The target is a DUF5405 domain-containing protein from Erysipelotrichaceae, possibly just one domain of it: MIILYKQYLIDSDGTQFILQKQVEAEKKDTKEKYIRKDNVGYYPSLETALKGCLHKILLEEVQEKTMTLKEVIEVIEKFHSSFREYLNGQ

The starting binder is an antibody Fv, with residues numbered sequentially along each chain: VH: QVHLVQSGAEVKKPGASVKVSCKASGYTFTLFLIHWVRQAPGQRLEWMGWIRPNNGKTRYSQKFQDRVTITRDTSASTAYMELSSLRSEDTAVYYCALDQSFFGDGIFVIWGQGTMVTVSS VL: DIVMTQSPDSLAVSLGERATINCKSSQNIAPSGSKYSYLAWYQQKPGQPPKLLFYWSTLQQSGVPDRFSGSGSGTDFTLTISSLQAEDVAVYYCHQSYSTPETFGGGTKVEIK

Structure prediction before any mutation:
């Protein structure tokens, strides 16, 4: 399991990478809050999973406006620089 | 399962050096940062630095910059922390910790068992 | 350096009662108004390494009981145990990873009253 950005993480079933999002949920019968992991993407490689995660974060920002422009730029730079370091260390 | 297994306890005299090993298993060693954190008896945890195993880059706490060296051997899946010019104040348990976040966000999911280093004359 | 200040230093709570642990950072550790901060909570029992409870201030680590909750943002953070159990006797530390050096709080010792 790889922790990515905030509620996003990547897991694997041995054949694929699974992008998951932790979301706050509520039990139907008790109204009790808990954290649920939703599978939000399936990818053949870590590279494609990382790109998919960035894409989903940016789409959510456009829709929900939860980030400042500075934060958006910082997230994009964070993904690109870390991904570049990952590739260069291969 | 993911494990970090550290070398055994050490007793040192002031002015000596100590090198603690941290052998990783159960994951791709080069994927995550390894951090070193120490704890003197009855005291808070104190961060010392990290290494990025894929390229050997390090970041050190300014407090330890002149005395600490963190290294790794990728073929042995092992990280090392060496602390030189030991003082009695360096008596502590030394932990390695796996930062299981891709961006190195300092999220210590797995910890080694700790290595007691005692500095006494 | 970012100073992490925990309160109280120690806390005695009856079994089944609520325990509340506070952590305050000397500066903002959240990116640009984010509800998530670079804040983690660890539990440490005698003779053991720390165990991660929460990260990104409020996100629960796998295997952590639901009676634990993490809240807060920016500079003020809270770890709550809704119904204290015997196995929760430990020292609890907050940790910031926003800037170097990473720093821990002084700890809060939780005991049974």
């Amino acid at each position: 399991m790889i922790i990515l950005y905030k509620q996003y993480l990547i897991d694997s079933d041995g054949t694929q990478f699974i992008l998951q999002k932790q979301v706050e949920a509520e039990k139907k019968d008790t109204k009790e809050k808990y954290i649920r992991k939703d599978n939000v993407g399936y990818y053949p490689s870590l590279e494609t999973a990382l790109k998919g995660c960035l894409h989903k974060i940016l789409l959510e920002e456009v829709q929900e406006k939860t980030m400042t422009l500075k934060e958006v730029i910082e997230v994009i730079e964070k993904f690109h620089s870390s991904f570049r370091e990952y590739l260069n260390g291969q | 399962q993911v494990h970090l297994v550290q070398s055994g306890a050490e007793v040192k005299k002031p002015g000596a050096s100590v090198k603690v090993s941290c052998k990783a298993s159960g994951y791709t060693f080069t994927l995550f940062l390894i951090h070193w954190v120490r704890q003197a008896p009855g005291q808070r945890l104190e961060w010392m630095g990290w290494i990025r195993p894929n390229n050997g880059k390090t970041r050190y706490s300014q407090k330890f910059q002149d005395r600490v060296t963190i290294t790794r051997d990728t073929s042995a899946s092992t990280a090392y922390m060496e602390l030189s010019s030991l003082r009695s104040e360096d008596t502590a348990v030394y932990y390695c910790a796996l930062d299981q976040s891709f961006f190195g966000d300092g999220i210590f999911v797995i910890w080694g068992q700790g290595t007691m280093v005692t500095v006494s004359s | 350096d970012i100073v992490m200040t925990q309160s109280p230093d120690s806390l005695a709570v009856s079994l089944g009662e609520r325990a509340t642990i506070n952590c305050k950072s000397s500066q903002n550790i959240a990116p640009s108004g984010s509800k998530y901060s670079y804040l983690a909570w660890y539990q440490q029992k005698p003779g053991q390494p720390p165990k991660l409870l929460f990260y990104w201030s409020t996100l629960q680590q796998s295997g952590v009981p639901d009676r634990f909750s993490g809240s807060g943002s920016g500079t003020d953070f809270t770890l709550t145990i809704s119904s204290l159990q015997a196995e929760d006797v430990a020292v609890y530390y907050c940790h910031q990873s926003y800037s170097t050096p990473e720093t821990f709080g002084g700890g809060t010792k939780v005991e049974i009253k």

The site combines the target's N-terminal strand, around Ile2 to Leu4, with helical surfaces carrying Leu50 and the stretch from Lys78 to Tyr86. Heavy-chain CDR-H3 forms backbone hydrogen bonds with the strand and reaches toward the helices, while the light chain meets target Lys6, Gln7 and Gln22. Every structure and binding outcome described here is computed rather than measured.

## Step 1: Heavy-chain Arg52→Asn + Phe102→Leu

Arg52 only grazes target Glu85. Phe102 pairs its backbone with target Ile3 and rests against Leu4, Leu50, Ser82 and Tyr86. Carrying these mutations, the binder is predicted to attach far less firmly.

No reliable bound structure emerges. Losing either the charge or the ring could be responsible, and the starting sequence remains the working design.

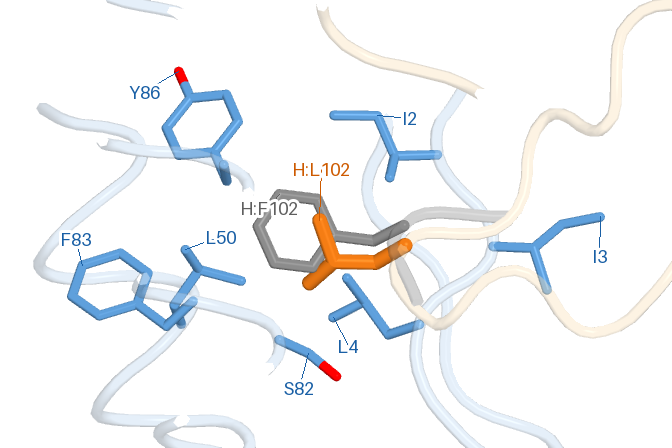
Heavy-chain Phe102→Leu near target Leu4, Leu50 and Tyr86, with the old side chain gray, the new one orange and target residues blue. In every panel, a dashed line is a polar contact in that particular model; the description keeps to bonds found in a majority of the models.

## Step 2: Heavy-chain Phe103→Val + light-chain Tyr55→Trp

Phe103 lies against target Leu4, Lys78, Phe79 and Ser82. Tyr55 touches target Ile3 and hydrogen-bonds to Gln22. This variant probably binds worse, according to the prediction.

Its placement is uncertain. Valine may be too short to span strand and helix, and tryptophan lacks tyrosine's hydroxyl.

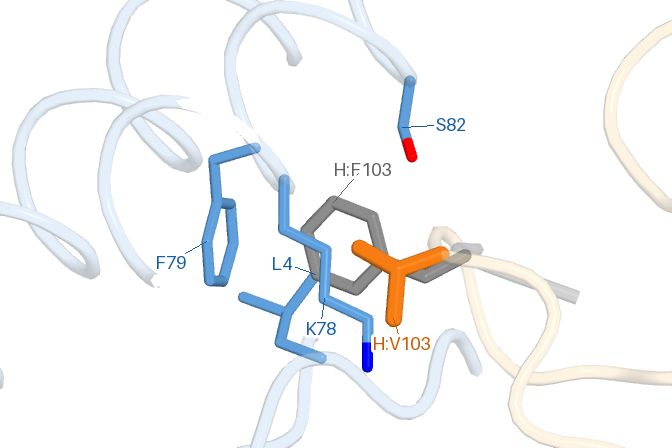
Heavy-chain Phe103→Val beside target Leu4, Lys78, Phe79 and Ser82.

## Step 3: Heavy-chain Ser101→Trp

Ser101 sits against target Ile3. In a word, the predicted effect is worse, and by a wide margin.

The complex no longer settles convincingly. Both flanking residues hydrogen-bond to the target's backbone, so a bulky ring here plausibly pries loop and strand apart.

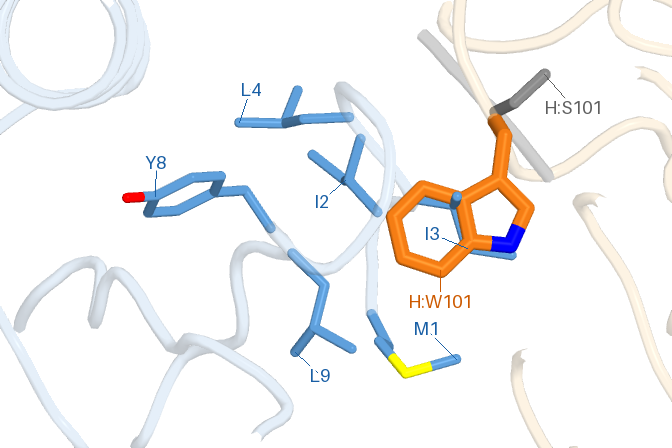
Heavy-chain Ser101→Trp laid onto the earlier design's pose, near target Met1 to Leu4, Tyr8 and Leu9.

## Step 4: Light-chain Tyr36→Asp + Tyr55→Pro

Tyr36 covers target Lys6 and Gln7, while Tyr55 meets Ile3 and Gln22. With both mutations, the binder is expected to hold much less firmly.

There is no dependable structure to inspect. Two aromatic surfaces disappear together, and proline may also distort the framework.

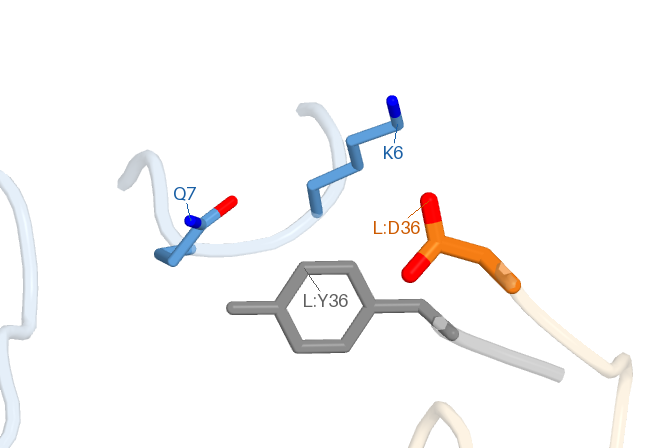
Light-chain Tyr36→Asp beside target Lys6 and Gln7.

## Step 5: Heavy-chain Gln100→Met + light-chain Ser32→Pro

Gln100 hydrogen-bonds to the backbone of target Met1 and pairs its own backbone with Ile3. Ser32 skims target Thr68, Lys70 and Glu71. The variant is modelled as a probably weaker binder.

Its binding mode is unresolved. Methionine lacks the amide that reaches target Met1, though proline could also be reshaping CDR-L1.

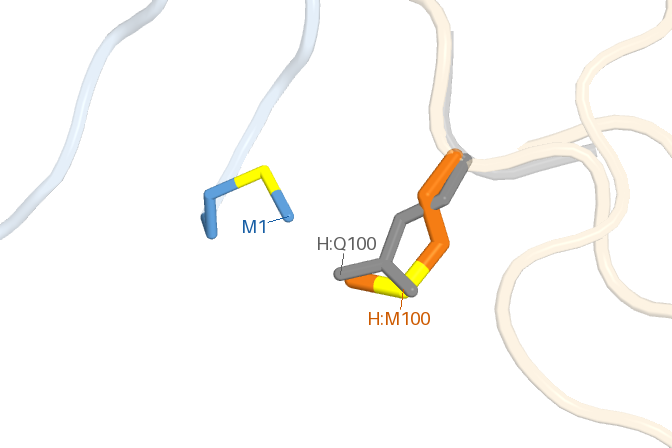
Heavy-chain Gln100→Met beside target Met1.

## Step 6: Heavy-chain Phe32→Ile + light-chain Pro31→Tyr

Phe32 leans on target Ile2, and Pro31 just brushes Glu71. The prediction, summed up in a word, is worse.

No trustworthy arrangement appears. Isoleucine may fit target Ile2 less well than a flat ring, or tyrosine may crowd the light-chain loop.

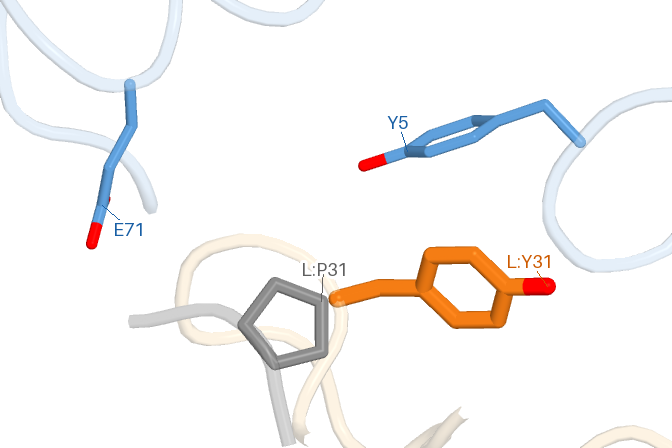
Light-chain Pro31→Tyr near target Tyr5 and Glu71.

## Step 7: Heavy-chain Asn55→Arg + light-chain Ser32→Phe

Both old residues are peripheral, Asn55 near target Glu85 and Ser32 near Thr68, Lys70 and Glu71. Carrying this pair, the binder is predicted to attach more firmly.

Arg55 forms a salt bridge with target Glu85, and Phe32 settles against Lys70, Glu71 and Glu74, whose side chains offer hydrocarbon stems beneath their charged tips. Either contact could explain the gain. This becomes the working design.

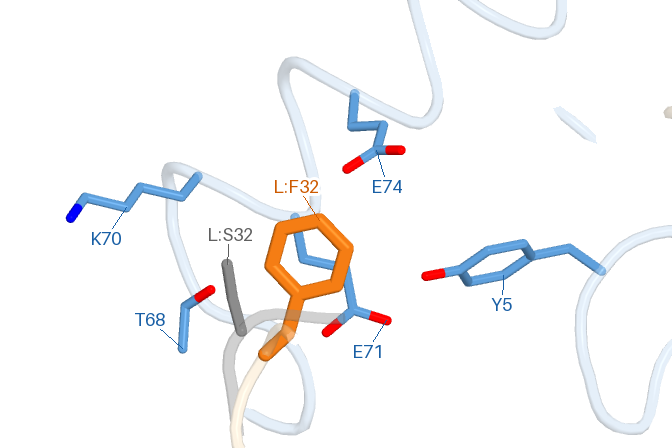
Light-chain Ser32→Phe near target Lys70, Glu71 and Glu74.

## Step 8: Heavy-chain Phe32→Tyr + Asn54→Ala

Phe32 contacts target Ile2. Asn54 hydrogen-bonds to the backbone of target Glu85 and touches Gly89. This variant probably binds far worse, the modelling suggests.

It cannot be placed with confidence. Alanine has no side-chain hydrogen bond to offer, and tyrosine's hydroxyl may be unwelcome beside a nonpolar residue.

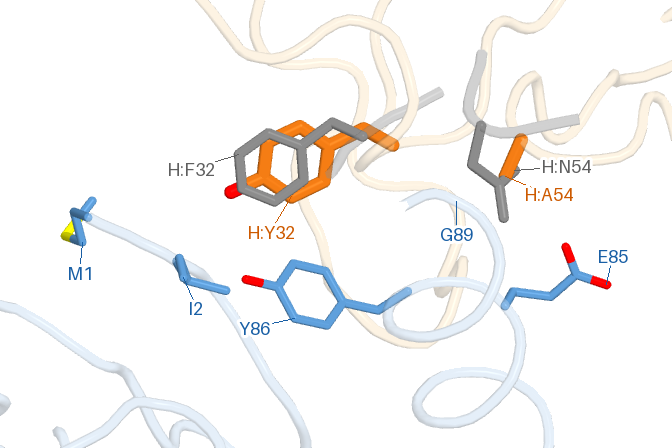
Heavy-chain Phe32→Tyr + Asn54→Ala near target Ile2, Glu85 and Gly89.

## Step 9: Heavy-chain Asp105→Ala + light-chain Tyr38→Ile

Both residues engage target Lys78, Asp105 through a salt bridge and Tyr38 through a hydrogen bond. The short verdict from the prediction is much worse.

The bound geometry is unclear. Both replacements are nonpolar, which may leave the lysine's charge without a partner.

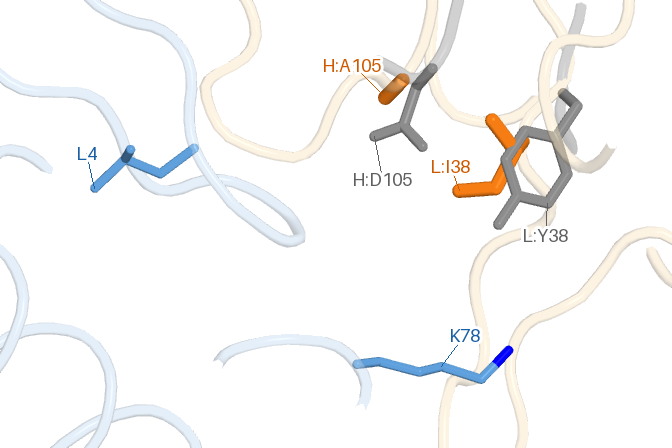
Heavy-chain Asp105→Ala + light-chain Tyr38→Ile near target Leu4 and Lys78.

## Step 10: Heavy-chain Phe32→Tyr + light-chain Tyr55→Asp

Phe32 rests on target Ile2, and Tyr55 on neighboring Ile3, with a hydrogen bond to Gln22. So mutated, the binder is expected to grip far less firmly.

No credible complex results. Aspartate would put a charge beside hydrophobic Ile3 of the target, but Phe32→Tyr also featured in step 8 and may share the blame.

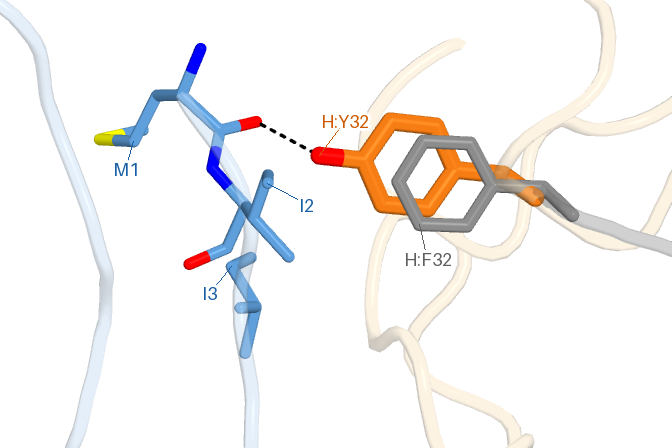
Heavy-chain Phe32→Tyr near target Met1, Ile2 and Ile3.

## Step 11: Light-chain Leu59→Phe + Ser62→Thr

Leu59 touches target Lys6 and Gln7, and Ser62 hydrogen-bonds to Lys37. The variant is predicted to bind much worse, in all likelihood.

Phe59 keeps leucine's contacts and adds target Gln22, while Thr62 retains the bond to Lys37. Light-chain Trp56 gains target Tyr5, and light-chain Ser34 loses its hydrogen bond to Lys6. These modest changes do not explain so large a drop.

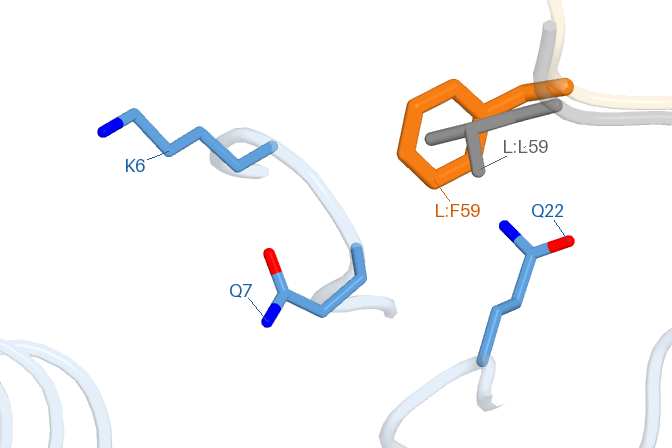
Light-chain Leu59→Phe beside target Lys6, Gln7 and Gln22.

## Step 12: Heavy-chain Arg52→Asn

Arg52 makes only glancing contact with target Glu85. Put briefly, the computed result is far worse.

A well-defined complex is lost, which so light a contact hardly explains. Arginine may supply useful charge near the glutamate or support neighboring loops. This mutation alone might therefore account for step 1.

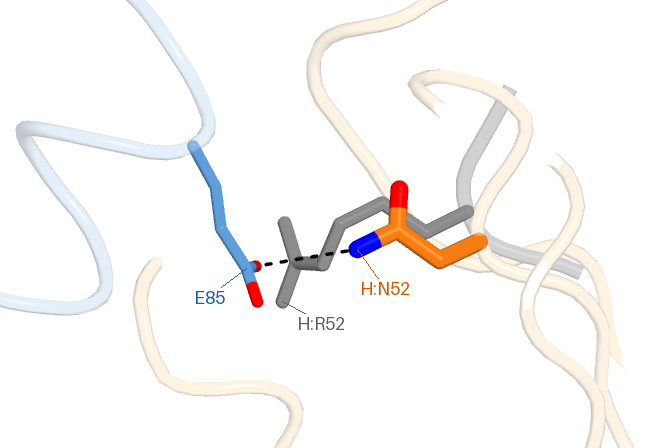
Heavy-chain Arg52→Asn near target Glu85.

## Step 13: Heavy-chain Thr30→His + light-chain Tyr55→Ile

Thr30 has no consistent target contact, whereas Tyr55 joins target Ile3 and Gln22. Carrying both mutations, the binder is predicted to attach much less firmly.

Its position is again uncertain. Tryptophan, proline, aspartate and isoleucine have now all fared poorly at light-chain 55. That suggests tyrosine's combination of ring and hydroxyl matters, although each replacement came with another mutation.

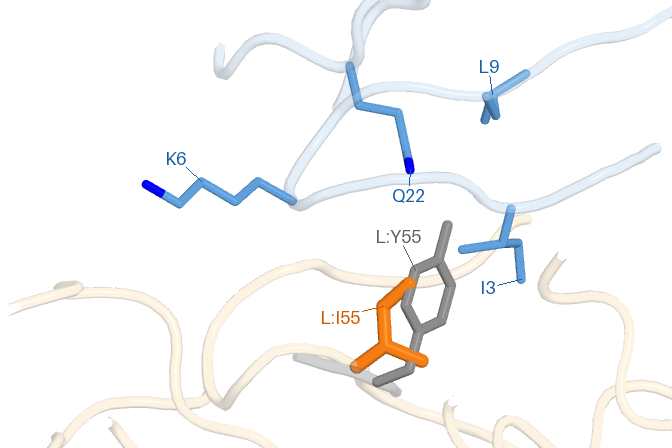
Light-chain Tyr55→Ile near target Ile3, Lys6, Leu9 and Gln22.

## Step 14: Heavy-chain Phe102→Trp + light-chain Gly33→Asn

Phe102 sits among target Leu4, Leu50, Ser82 and Tyr86, its backbone paired with Ile3. Gly33 makes no lasting contact. This variant probably binds better, by the prediction.

Trp102 keeps those contacts, extends to target Ile2 and Leu46, and hydrogen-bonds to Ser82. Asn33 stays clear of the target, so fuller occupation of this hydrophobic pocket is the likelier explanation, though it is not tested alone.

Light-chain Tyr36 gains a hydrogen bond to target Gln7, and Leu59 reaches Gln22. Meanwhile, heavy-chain Leu31, Asn54 and Asp105 lose their respective links to target Ile2, Glu85 and Lys78. Both mutations join the working design.

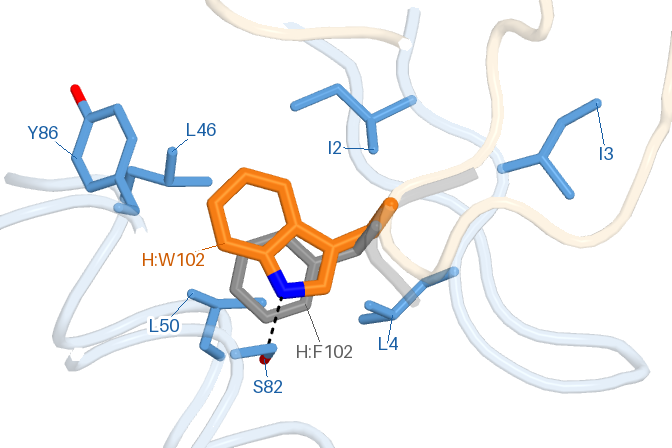
Heavy-chain Phe102→Trp among target Ile2, Leu4, Leu46, Leu50, Ser82 and Tyr86.

## Step 15: Light-chain Tyr36→Val

Tyr36 now lies against target Lys6 and Gln7 and hydrogen-bonds to the latter. One word covers the predicted outcome: worse.

Val36 touches only target Lys6. Light-chain Ser34 loses its bond to Lys6 and Leu59 loses Gln22, although heavy-chain Leu31 regains Ile2. Valine, like aspartate in step 4, seems too short to cover this patch.

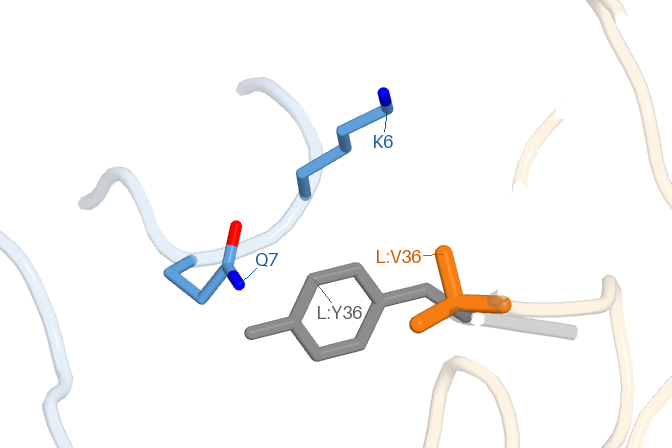
Light-chain Tyr36→Val beside target Lys6 and Gln7.

## Step 16: Light-chain Pro31→Glu

Pro31 has no steady partner on the target in the working design. With glutamate there, the binder is expected to hold more firmly.

Glu31 hydrogen-bonds to target Tyr5 and lies against Tyr5 and Lys6. Heavy-chain Phe103 also gains Tyr5, light-chain Phe32 trades Glu74 for Met67 and Val75, and light-chain Ser34 releases Lys6. A flexible hydrogen-bond acceptor appears to suit this spot, and removing proline may let the loop adjust. The mutation is carried forward.

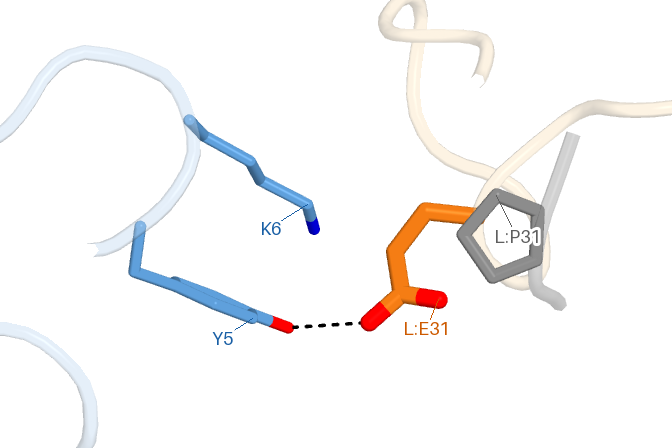
Light-chain Pro31→Glu beside target Tyr5 and Lys6.

## Step 17: Heavy-chain Arg52→Tyr + Gln100→Pro

By now Arg52 presses against target Glu85 and forms a salt bridge with it. Gln100 still bonds to the backbones of target Met1 and Ile3. The modelled variant probably binds worse.

Tyr52 loses steady contact, and Pro100 keeps only the Ile3 bond. Light-chain Tyr36 also loses its bond to target Gln7. A new salt bridge from light-chain Glu31 to target Lys78, and the return of light-chain Phe32 to Glu74, apparently do not compensate.

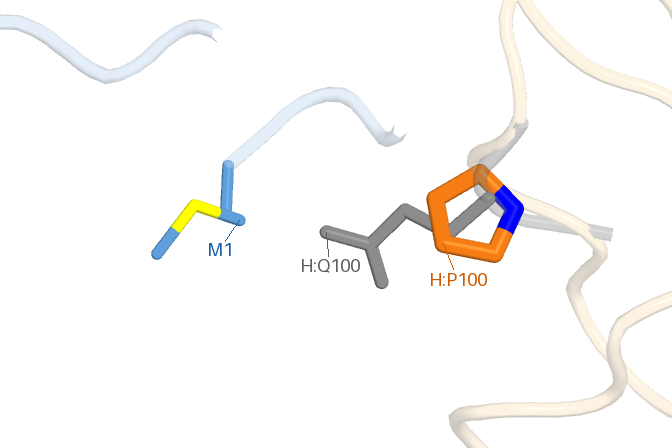
Heavy-chain Gln100→Pro beside target Met1.

## Step 18: Heavy-chain Trp102→Leu + light-chain Tyr38→Trp

Trp102 fills the pocket between the target's strand and helices, while Tyr38 now only skirts Lys78. In brief, the prediction is much worse.

Leu102 retains the backbone pairing and touches target Leu4 and Leu50, but gives up Ile2, Leu46, Ser82 and Tyr86. Trp38 remains marginal. An underfilled pocket is the likely cause, despite new hydrogen bonds from heavy-chain Asn54 to target Glu85 and light-chain Ser62 to Lys37.

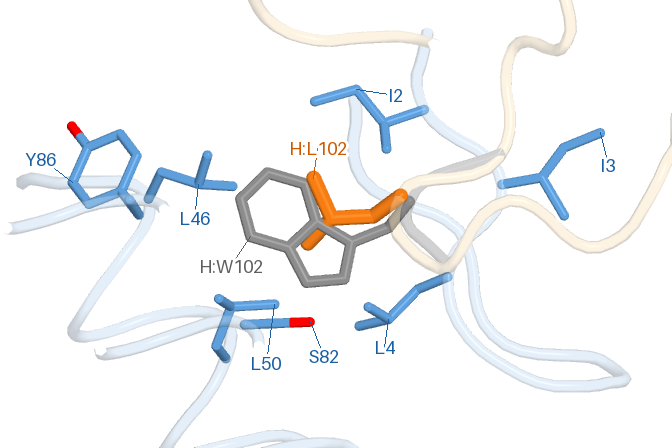
Heavy-chain Trp102→Leu among target Ile2, Leu4, Leu46, Leu50, Ser82 and Tyr86.

## The resulting design

The best design comes from step 16 and carries heavy-chain Asn55→Arg + Phe102→Trp and light-chain Pro31→Glu + Ser32→Phe + Gly33→Asn. It is predicted to bind far better than the start, with a confidently modelled interface.

Its sequence is: VH: QVHLVQSGAEVKKPGASVKVSCKASGYTFTLFLIHWVRQAPGQRLEWMGWIRPNRGKTRYSQKFQDRVTITRDTSASTAYMELSSLRSEDTAVYYCALDQSWFGDGIFVIWGQGTMVTVSS VL: DIVMTQSPDSLAVSLGERATINCKSSQNIAEFNSKYSYLAWYQQKPGQPPKLLFYWSTLQQSGVPDRFSGSGSGTDFTLTISSLQAEDVAVYYCHQSYSTPETFGGGTKVEIK

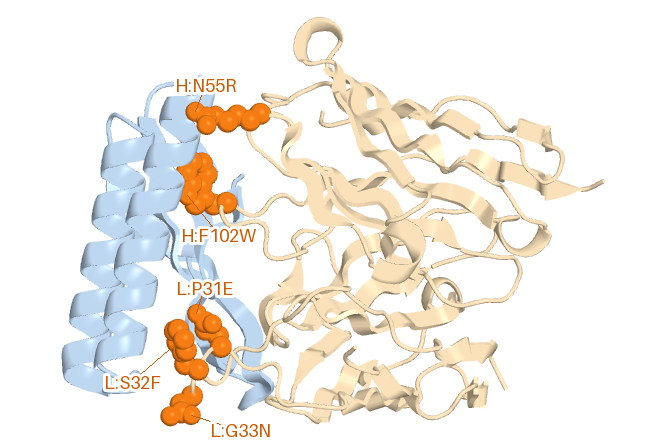
The whole final complex, with the target pale blue, the binder pale orange and side chains that differ from the start shown as orange spheres.

## What this target wants

The predictions favor a CDR-H3 that pairs with the target's N-terminal strand. That means glutamine at heavy-chain 100 to reach Met1, a small residue at 101, and large aromatics at 102 and 103, with tryptophan at 102 filling the pocket by target Leu46 and Leu50. They also favor keeping heavy-chain Phe32 on target Ile2 and Arg52 beside Glu85. In the final model it is Arg52, rather than Arg55, that holds this salt bridge.

On the light chain, they favor tyrosines at 36 and 55, combining packing with hydrogen bonds to target Gln7 and Gln22. Glutamate at 31 suits target Tyr5, and phenylalanine at 32 suits the surface around Met67 and Val75.

The clearest things to avoid, each tested alone, are tryptophan at heavy-chain 101, asparagine at heavy-chain 52 and valine at light-chain 36. Paired mutations also caution against shrinking the CDR-H3 aromatics, replacing light-chain Tyr55, or removing both polar partners of target Lys78 at once.